The target was an RlpA-like double-psi beta-barrel domain protein from Agaricomycetes fungi.

Target sequence: MYALNAFFLFFVSMLVSGYAAPIRGGTGEATYYATGLGACGGVSHNTDFIVAVSLPIFNGFPGAGKNSNKNPICGKKLTAHYQGKDVTVTVVDSCPGCAKNDIDLSPSAFEKLAPLGKGRLSGVKWTLG

The site spanned strand residues such as Thr31, Tyr32, Asp93 and Asp104, loops bearing Tyr33, Val43, His45 and Pro96, and helical residues including Pro107 and Leu116. Facing it was an antibody Fv.

Starting design: VH: EVQLVESGGGLVQPKGSLKLSCAASGFYFEYMEMNWVRQAPGKGLEWVARINKKLRLYVTYYADSVKDRFTISRDDSQSMLYLQMNNLKTEDTAMYYCVRTPKYYWGQGTSVTVSS VL: DIQMTQSPASLSASVGETVTITCRASGNIYDLLAWFQQKQGKSPQLLVYNANTLADGVPSRFSGSGSGTQYSLKINSLQPEDFGSYYCQHSFKDPSTFGGGTKLEIK

Predicted complex (target, then binder):
Amino acid sequence: MYALNAFFLFFVSMLVSGYAAPIRGGTGEATYYATGLGACGGVSHNTDFIVAVSLPIFNGFPGAGKNSNKNPICGKKLTAHYQGKDVTVTVVDSCPGCAKNDIDLSPSAFEKLAPLGKGRLSGVKWTLG
Amino acid sequence: EVQLVESGGGLVQPKGSLKLSCAASGFYFEYMEMNWVRQAPGKGLEWVARINKKLRLYVTYYADSVKDRFTISRDDSQSMLYLQMNNLKTEDTAMYYCVRTPKYYWGQGTSVTVSS
Amino acid sequence: DIQMTQSPASLSASVGETVTITCRASGNIYDLLAWFQQKQGKSPQLLVYNANTLADGVPSRFSGSGSGTQYSLKINSLQPEDFGSYYCQHSFKDPSTFGGGTKLEIK
């Protein structure tokens, strides 16, 4: 009797406590970088579609701990929009010098939004999910 | 057009100092990683130092052969890369190249001769 | 540190021949390998990056291959302009070391 009630209350509590996390987004600047070993522990190439996010986003993601390789943000998809163009990328890294909503893209991913010669794009809107 | 122009090479005595410069143009310098690579006469290529971009906190790395004697630095406002070389040795005699990454581009080099 | 062992140190071949140059890394470099060509008295130029991707403007007779610790550059149907020195370099971690080089000479 009491164990059934505890199980039911525990199940309801999990549902109320935000079982499904909302999609996160921001507006910021986009740049690109030479990819390699990332904060998520994998190795990426400049031709992959990947992104580094700011430390506030990376370290503040629900479930983030001291082991960056096990951060739940790792492997999440991010879609960036710029002047009618978009690109979907995988979060594989963190960018210590980035402002909160800035993103640092692989060169191939950046090229989906603008030529590399632009260097930095302002007003890039992005969503996680 | 991308250009990397090295300068500051010359003849210097052992234990002397030189500062190399690399003037960059034709691209957004502040978003690139920059390297020094050297080549002794008749020898192969040796990576010397790398400096990361501002967004990666300007982290620097050095080959063991030059560590504690050479300092790589950059001035993004002037699009300049530098190599301060102290306590020079005859084995530092080489052509020194400025190299941009990613999207590799090599300068023409500046010659350093360390001789007594 | 990861060391790059490049072989052969020198290679003699005729126009029209096919040659292969190899680089071995002392540890996994995850295909983060580039090949450069250097003609006498000139700066090196990029041929291949990411182990097997040709740089813009490089003729298709050049090809890169390999994975893990073993990588190769193949030059099919050698042309007179292909003679010179070749270097590999990894970019997996610092120091980003070069191979010792291969001097490709006309037979």
């Amino acid at each position: 009797m009491y164990a059934l009630n505890a199980f039911f209350l525990f199940f309801v509590s999990m549902l109320v406590s935000g079982y499904a996390a909302p999609i996160r987004g921001g507006t910021g600047e986009a740049t690109y970088y030479a990819t390699g070993l990332g904060a998520c522990g994998g190795v990426s190439h400049n031709t992959d579609f990947i992104v580094a996010v700011s430390l506030p986003i990376f370290n503040g993601f629900p479930g983030a701990g001291k082991n960056s390789n096990k951060n739940p943000i790792c492997g999440k998809k991010l879609t960036a929009h710029y002047q009618g163009k978009d690109v979907t990328v995988t979060v594989v890294d963190s960018c210590p010098g980035c402002a909160k909503n800035d993103i640092d893209l692989s060169p191939s991913a950046f090229e989906k939004l603008a030529p590399l010669g632009k260097g930095r794009l302002s007003g890039v809107k992005w969503t996680l999910g | 057009e991308v250009q990397l122009v090295e300068s500051g090479g010359g003849l210097v005595q052992p234990k002397g100092s030189l500062k190399l410069s690399c003037a960059a143009s034709g691209f957004y310098f502040e978003y690139m990683e920059m390297n020094w690579v050297r080549q002794a006469p008749g020898k192969g290529l040796e990576w010397v130092a790398r400096i990361n971009k501002k967004l990666r906190l300007y982290v620097t790395y050095y080959a063991d052969s030059v560590k504690d004697r050479f300092t790589i630095s950059r001035d993004d406002s002037q699009s300049m890369l530098y190599l301060q070389m102290n306590n020079l040795k005859t084995e530092d005699t080489a052509m020194y190249y400025c190299v941009r990454t990613p999207k590799y581009y090599w300068g023409q080099g500046t010659s350093v001769t360390v001789s007594s | 540190d990861i060391q790059m062992t490049q072989s052969p140190a020198s290679l003699s071949a005729s126009v029209g021949e096919t040659v292969t140059i190899t680089c071995r890394a002392s540890g996994n470099i995850y295909d983060l390998l580039a090949w450069f060509q250097q003609k006498q008295g000139k700066s090196p130029q990029l041929l291949v990056y990411n182990a097997n991707t040709l740089a813009d403007g490089v003729p298709s007779r050049f090809s890169g291959s390999g994975s893990g610790t073993q990588y190769s550059l193949k030059i099919n149907s050698l042309q007179p302009e292909d003679f010179g020195s070749y270097y590999c370099q990894h970019s997996f971690k610092d120091p980003s070391t070069f191979g010792g080089g291969t001097k490709l000479e006309i037979k």

Binder residues are marked HC or LC for heavy or light chain and numbered sequentially along each; unmarked residues belong to the target. Every structure and binding effect here was computed, and none was measured.

The first trial changed HC tyrosine 28 to tryptophan, HC tyrosine 31 to glutamate and HC proline 102 to asparagine. HC Tyr28 had rested on Gly117, Lys118 and Gly119, and HC Pro102 on Ala34. HC Tyr31 had touched Thr31, Gly119 and Arg120, hydrogen bonding to the last. The predicted verdict was a loss. No reliable pose emerged, so the blame could not be divided.

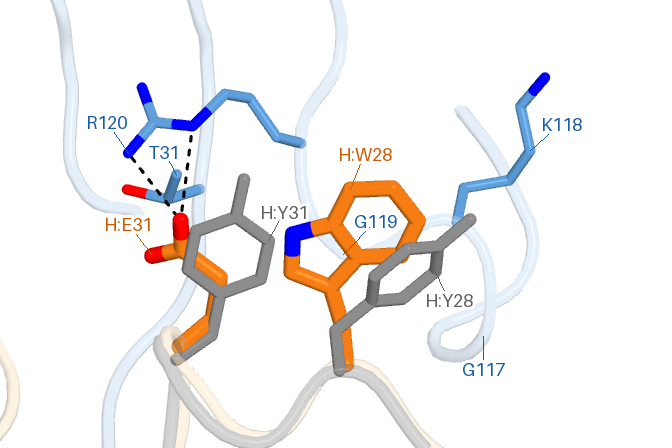
HC tyrosine 31 to glutamate and tyrosine 28 to tryptophan near Thr31 and Gly117 through Arg120, with old side chains gray, new ones orange and target residues blue. These views use one predicted model apiece and draw its polar contacts as dashes; a bond that most other predictions lack is treated as absent in the text.

Trial 2 changed only HC tyrosine 31 to leucine, replacing the ring beside Thr31, Gly119 and Arg120. This left predicted binding about unchanged, and the starting design stayed. Leucine still met Gly119 and Arg120, so the hydrogen bond seemed dispensable.

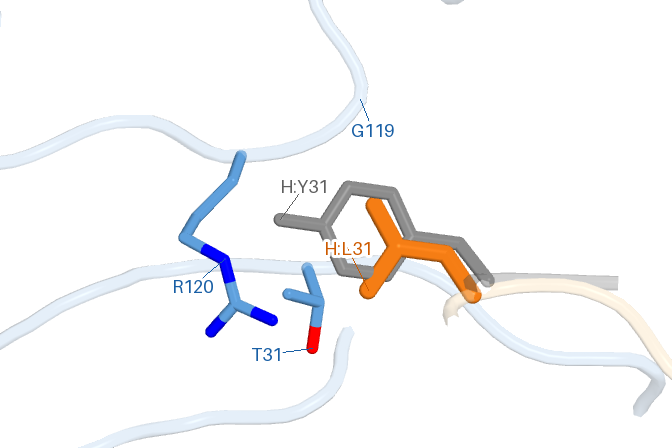
HC tyrosine 31 to leucine beside Thr31, Gly119 and Arg120.

Trial 3 combined that same mutation with HC leucine 55 to alanine and HC arginine 56 to tryptophan. HC Leu55 had touched Thr31 and Gly97, with a backbone hydrogen bond to Gly97. HC Arg56 had lain against Tyr33 and formed salt bridges with Asp93 and Asp104. The binder was predicted to hold on more tightly, and all three mutations were carried forward. Alanine kept the backbone bond. Tryptophan settled against Tyr33, Ala52 and Asp93 through Pro96, and hydrogen bonded to Asp104. Its broad ring plausibly repaid the lost salt bridges, though this trial alone could not assign credit.

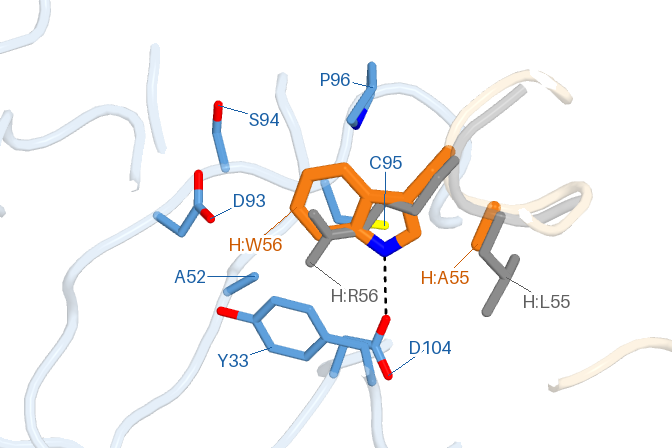
HC arginine 56 to tryptophan and leucine 55 to alanine, with Tyr33, Asp93, Pro96 and Asp104.

Trial 4 changed HC tryptophan 56 to asparagine, LC tyrosine 30 to isoleucine and LC asparagine 50 to histidine. The tryptophan had filled the pocket by Tyr33. LC Tyr30 had touched Val43 and made a backbone hydrogen bond to His45, which LC Asn50 also touched. Predicted binding came out far weaker than for the best design so far. There was no trustworthy pose, though emptying much of the pocket was one possible cause.

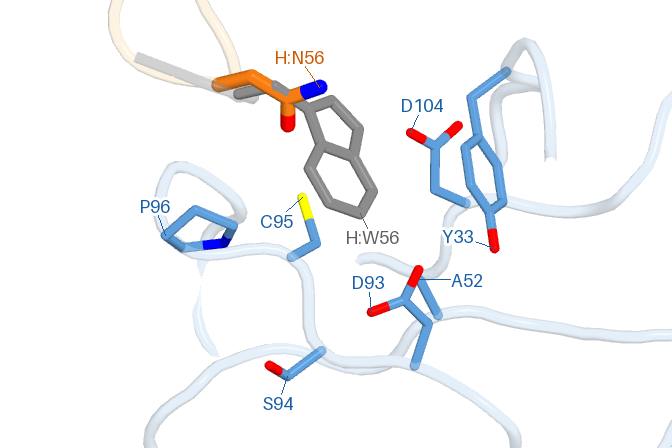
HC tryptophan 56 to asparagine, overlaid on the earlier pose, near Tyr33, Pro96 and Asp104.

Trial 5 returned HC tryptophan 56 to arginine, exchanging the ring between Tyr33 and Pro96 for the original charge. The computed outcome was a large loss, without a dependable pose. Arginine had been accommodated in the starting design, but alongside HC Leu31 and HC Ala55 the interface apparently relied on tryptophan.

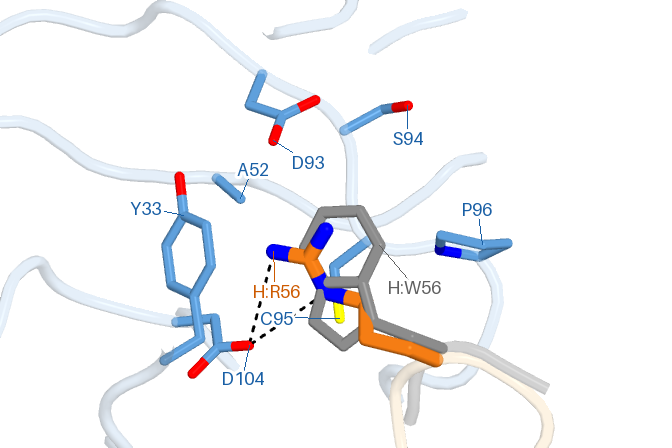
HC tryptophan 56 to arginine near Tyr33, Asp93 and Asp104.

Trial 6 changed HC tryptophan 56 to histidine, another ring that could offer Asp104 a hydrogen bond. The predicted verdict was a heavy loss, and the pose was uncertain. A small, polar ring probably could not cover enough of the pocket.

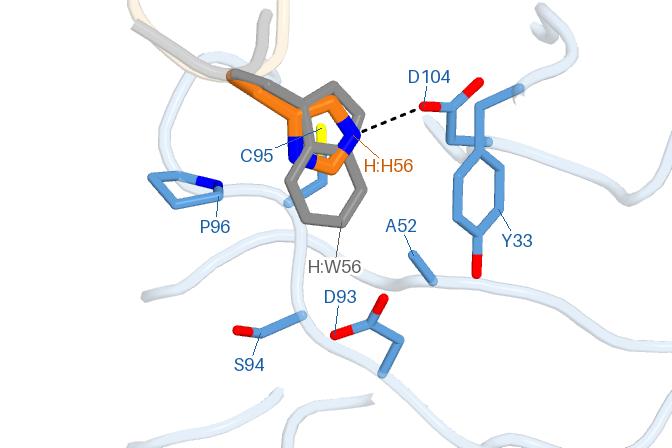
HC tryptophan 56 to histidine near Tyr33, Pro96 and Asp104.

Trial 7 changed HC tyrosine 28 to glutamate, HC leucine 57 to tryptophan and HC proline 102 to serine. These had touched Lys118 and Gly119, Pro96, and Ala34, respectively. Together they greatly weakened predicted binding. With three packing positions altered and no reliable pose, the cause remained open.

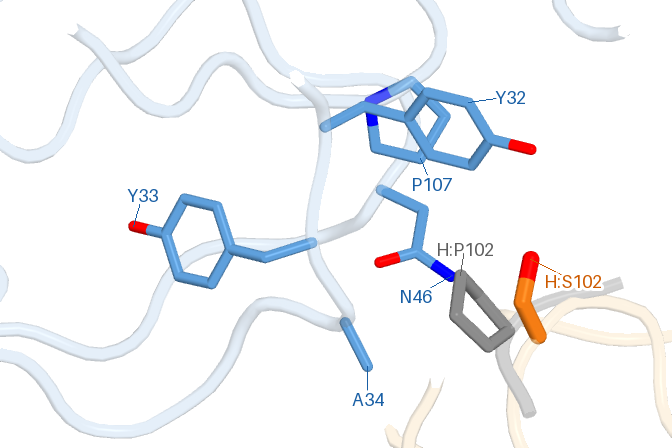
HC proline 102 to serine, overlaid on the earlier pose, near Tyr32, Tyr33 and Ala34.

Trial 8 returned HC leucine 31 to tyrosine, where leucine had been touching Gly119 and Arg120. The binder was expected to hold on more loosely than the best design so far, so leucine stayed. Yet tyrosine regained Thr31 and the hydrogen bond to Arg120, and LC Asn50 gained a hydrogen bond to Thr47. The contacts did not explain the loss. Since the two residues had tied earlier, the preference seemed to depend on the mutations at HC 55 and 56.

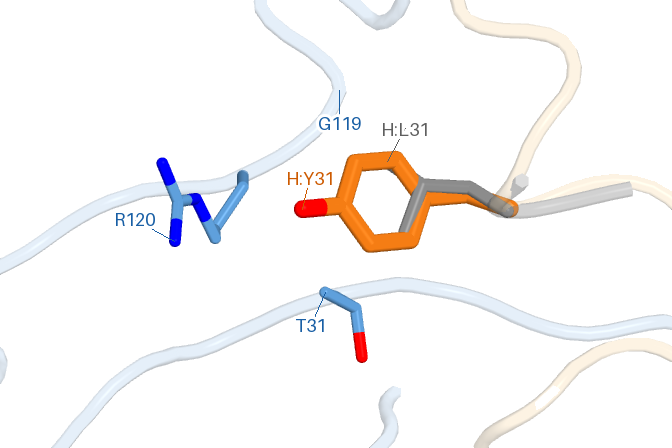
HC leucine 31 to tyrosine beside Thr31, Gly119 and Arg120.

Trial 9 changed HC lysine 53 to tryptophan, HC tryptophan 56 to isoleucine and HC lysine 103 to asparagine. HC Lys53 had bonded to the Tyr32 backbone and paired with Asp104, HC Trp56 had occupied its pocket, and HC Lys103 had only grazed Leu116. Predicted binding was much weaker, and no pose could be trusted. Removing both partners of Asp104 may have contributed.

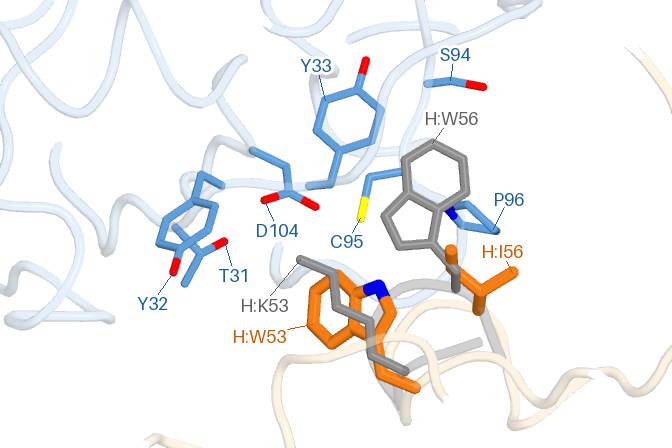
HC tryptophan 56 to isoleucine and lysine 53 to tryptophan, overlaid on the earlier pose, near Tyr32, Tyr33 and Asp104.

Trial 10 changed HC lysine 103 to phenylalanine, at that same glancing contact with Leu116. The computed outcome was a large improvement, and the mutation was kept. The ring lay against both Pro107 and Leu116, although LC Asp31 lost contact with His45. These nonpolar target residues offered a charge nothing to pair with, and probably suited a hydrophobic ring much better.

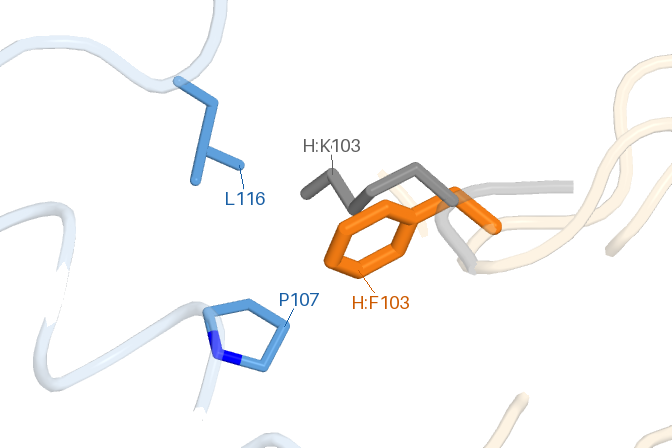
HC lysine 103 to phenylalanine beside Pro107 and Leu116.

Trial 11 changed LC tyrosine 30 to tryptophan, where tyrosine had rested on Val43 and bonded to His45 through the backbone. The predicted verdict was neutral, and tyrosine stayed. Both interactions persisted, suggesting that either aromatic ring covered Val43 adequately.

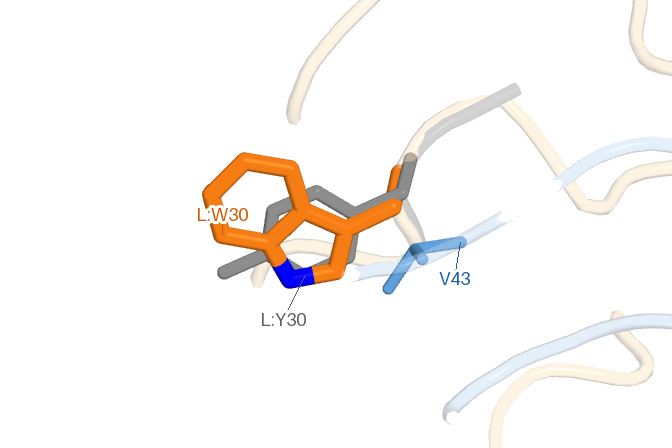
LC tyrosine 30 to tryptophan beside Val43.

Trial 12 changed HC tryptophan 56 to phenylalanine, HC leucine 57 to asparagine and LC asparagine 50 to glutamine. The first had lined the Tyr33 pocket and bonded to Asp104, the second had touched Pro96 and Gly97, and the third His45. The set sharply weakened predicted binding and gave no dependable pose. Phenylalanine has no side-chain donor for Asp104, but the other mutations may also have mattered.

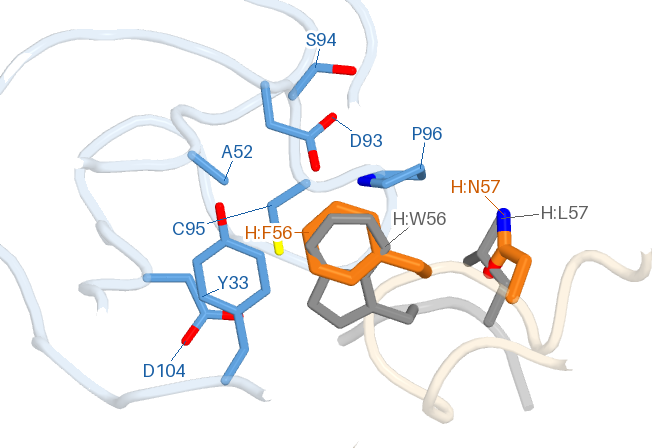
HC tryptophan 56 to phenylalanine and leucine 57 to asparagine near Tyr33, Pro96 and Asp104.

Trial 13 changed LC tyrosine 30 to glutamine, again at the Val43 contact. The binder was predicted to hold on far more loosely than the best design so far. Glutamine still reached Val43 and kept the backbone bond to His45, so the contacts alone gave no explanation. A flexible, polar side chain may have made poorer cover for valine.

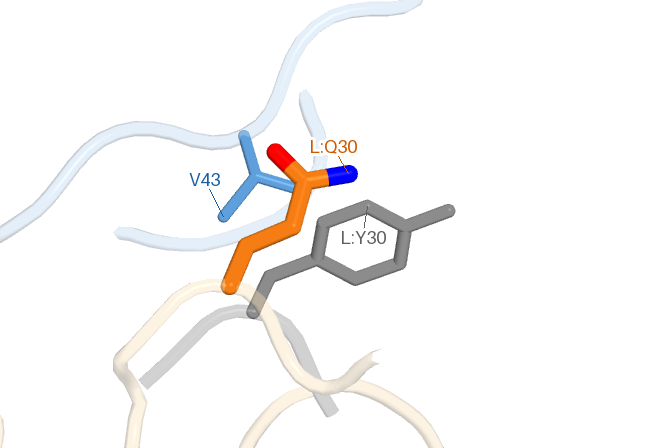
LC tyrosine 30 to glutamine beside Val43.

Trial 14 changed LC tyrosine 30 to valine, putting a small hydrocarbon where the ring had met Val43. Predicted binding was weaker, and tyrosine was retained. The same contacts survived once more. Taken together, the single substitutions suggested that nonpolar character helped here and a broad aromatic face helped more.

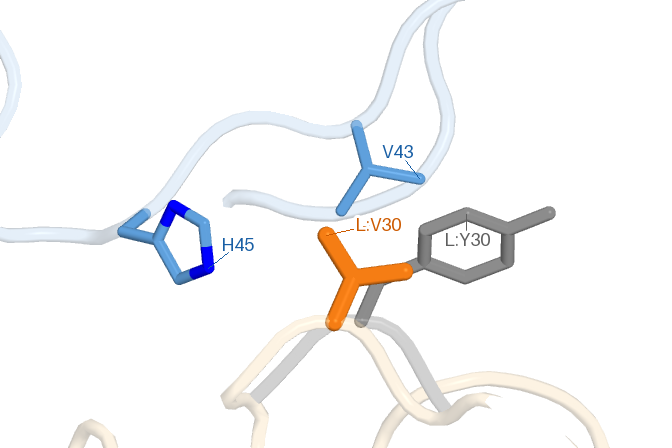
LC tyrosine 30 to valine beside Val43 and His45.

Trial 15 changed HC proline 102 to valine, where proline was by then touching Tyr32 and Ala34. The computed outcome was an improvement, and valine was carried forward. It kept both contacts and added Tyr33, while HC Trp56 lost touch with Asp93. The branched side chain may have fitted this surface more fully, or removing proline may have let the loop adjust.

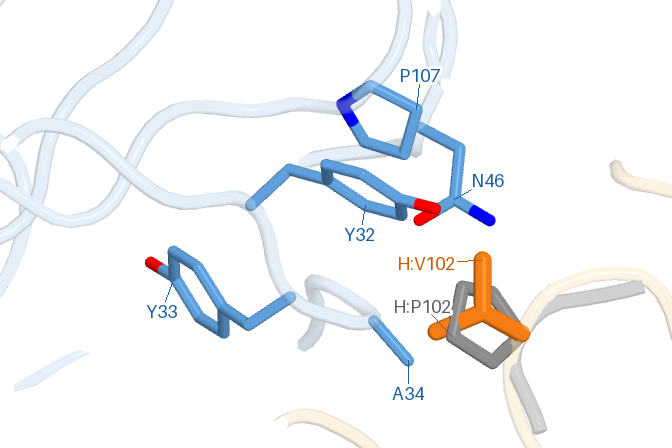
HC proline 102 to valine beside Tyr32, Tyr33 and Ala34.

Trial 16 changed HC methionine 32 to leucine, HC lysine 53 to tyrosine and LC phenylalanine 92 to isoleucine. HC Met32 had touched Tyr32, and LC Phe92 had touched Val43. HC Lys53 had bonded to the Tyr32 backbone and formed a salt bridge with Asp104. The predicted verdict was a large loss. Leucine and isoleucine kept their partners, but the tyrosine offered only a hydrogen bond to Asp104, and HC Leu57 lost Gly97. Losing the lysine's charge and backbone contact was a likely cause, though it was not tested alone.

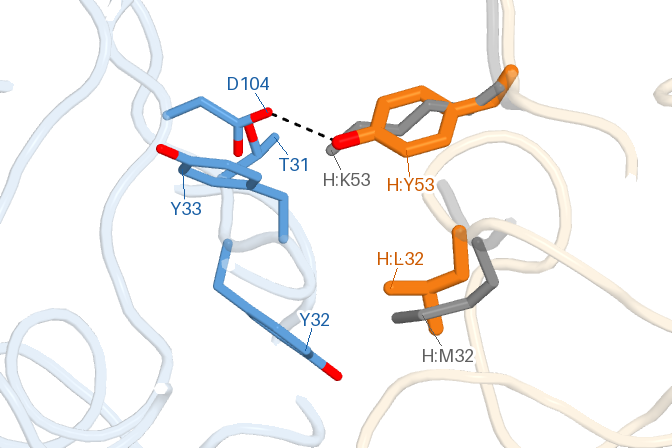
HC lysine 53 to tyrosine and methionine 32 to leucine near Tyr32, Tyr33 and Asp104.

The best design overall came from trial 15 and carried HC Leu31, HC Ala55, HC Trp56, HC Val102 and HC Phe103. It was predicted to bind far better than the start, with a confidently modelled interface.

Final design: VH: EVQLVESGGGLVQPKGSLKLSCAASGFYFELMEMNWVRQAPGKGLEWVARINKKAWLYVTYYADSVKDRFTISRDDSQSMLYLQMNNLKTEDTAMYYCVRTVFYYWGQGTSVTVSS VL: DIQMTQSPASLSASVGETVTITCRASGNIYDLLAWFQQKQGKSPQLLVYNANTLADGVPSRFSGSGSGTQYSLKINSLQPEDFGSYYCQHSFKDPSTFGGGTKLEIK

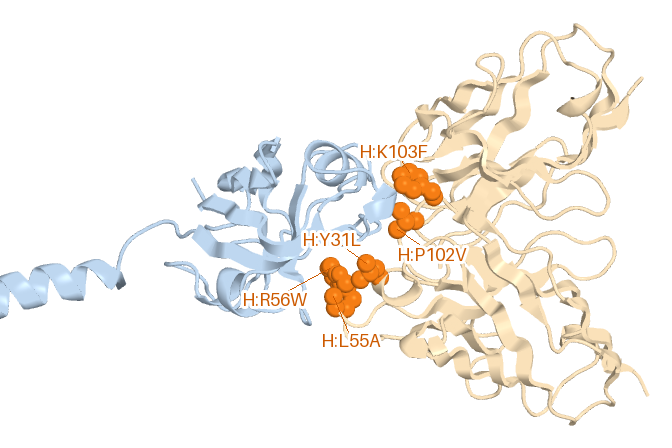
The final complex, with the target pale blue, the binder pale orange and side chains that differ from the start as orange spheres.

So what did this target want? The predictions favored tryptophan at HC 56, packed among Tyr33, Ala52, Cys95 and Pro96 and hydrogen bonded to Asp104. They favored phenylalanine at HC 103 against Pro107 and Leu116, valine at HC 102 along Tyr32 through Ala34, and tyrosine or tryptophan at LC 30 over Val43. Leucine was preferred at HC 31 once HC Ala55 and HC Trp56 were present. Lysine at HC 53, paired with Asp104, looked worth keeping, although it was only ever replaced alongside other mutations.

The predictions argued against giving up the HC 56 tryptophan, putting a small or polar side chain at LC 30, or leaving a charge at HC 103. Overall, they favored well-fitted hydrophobic and aromatic side chains around a few polar anchors, and an extra hydrogen bond was no guarantee of a better design.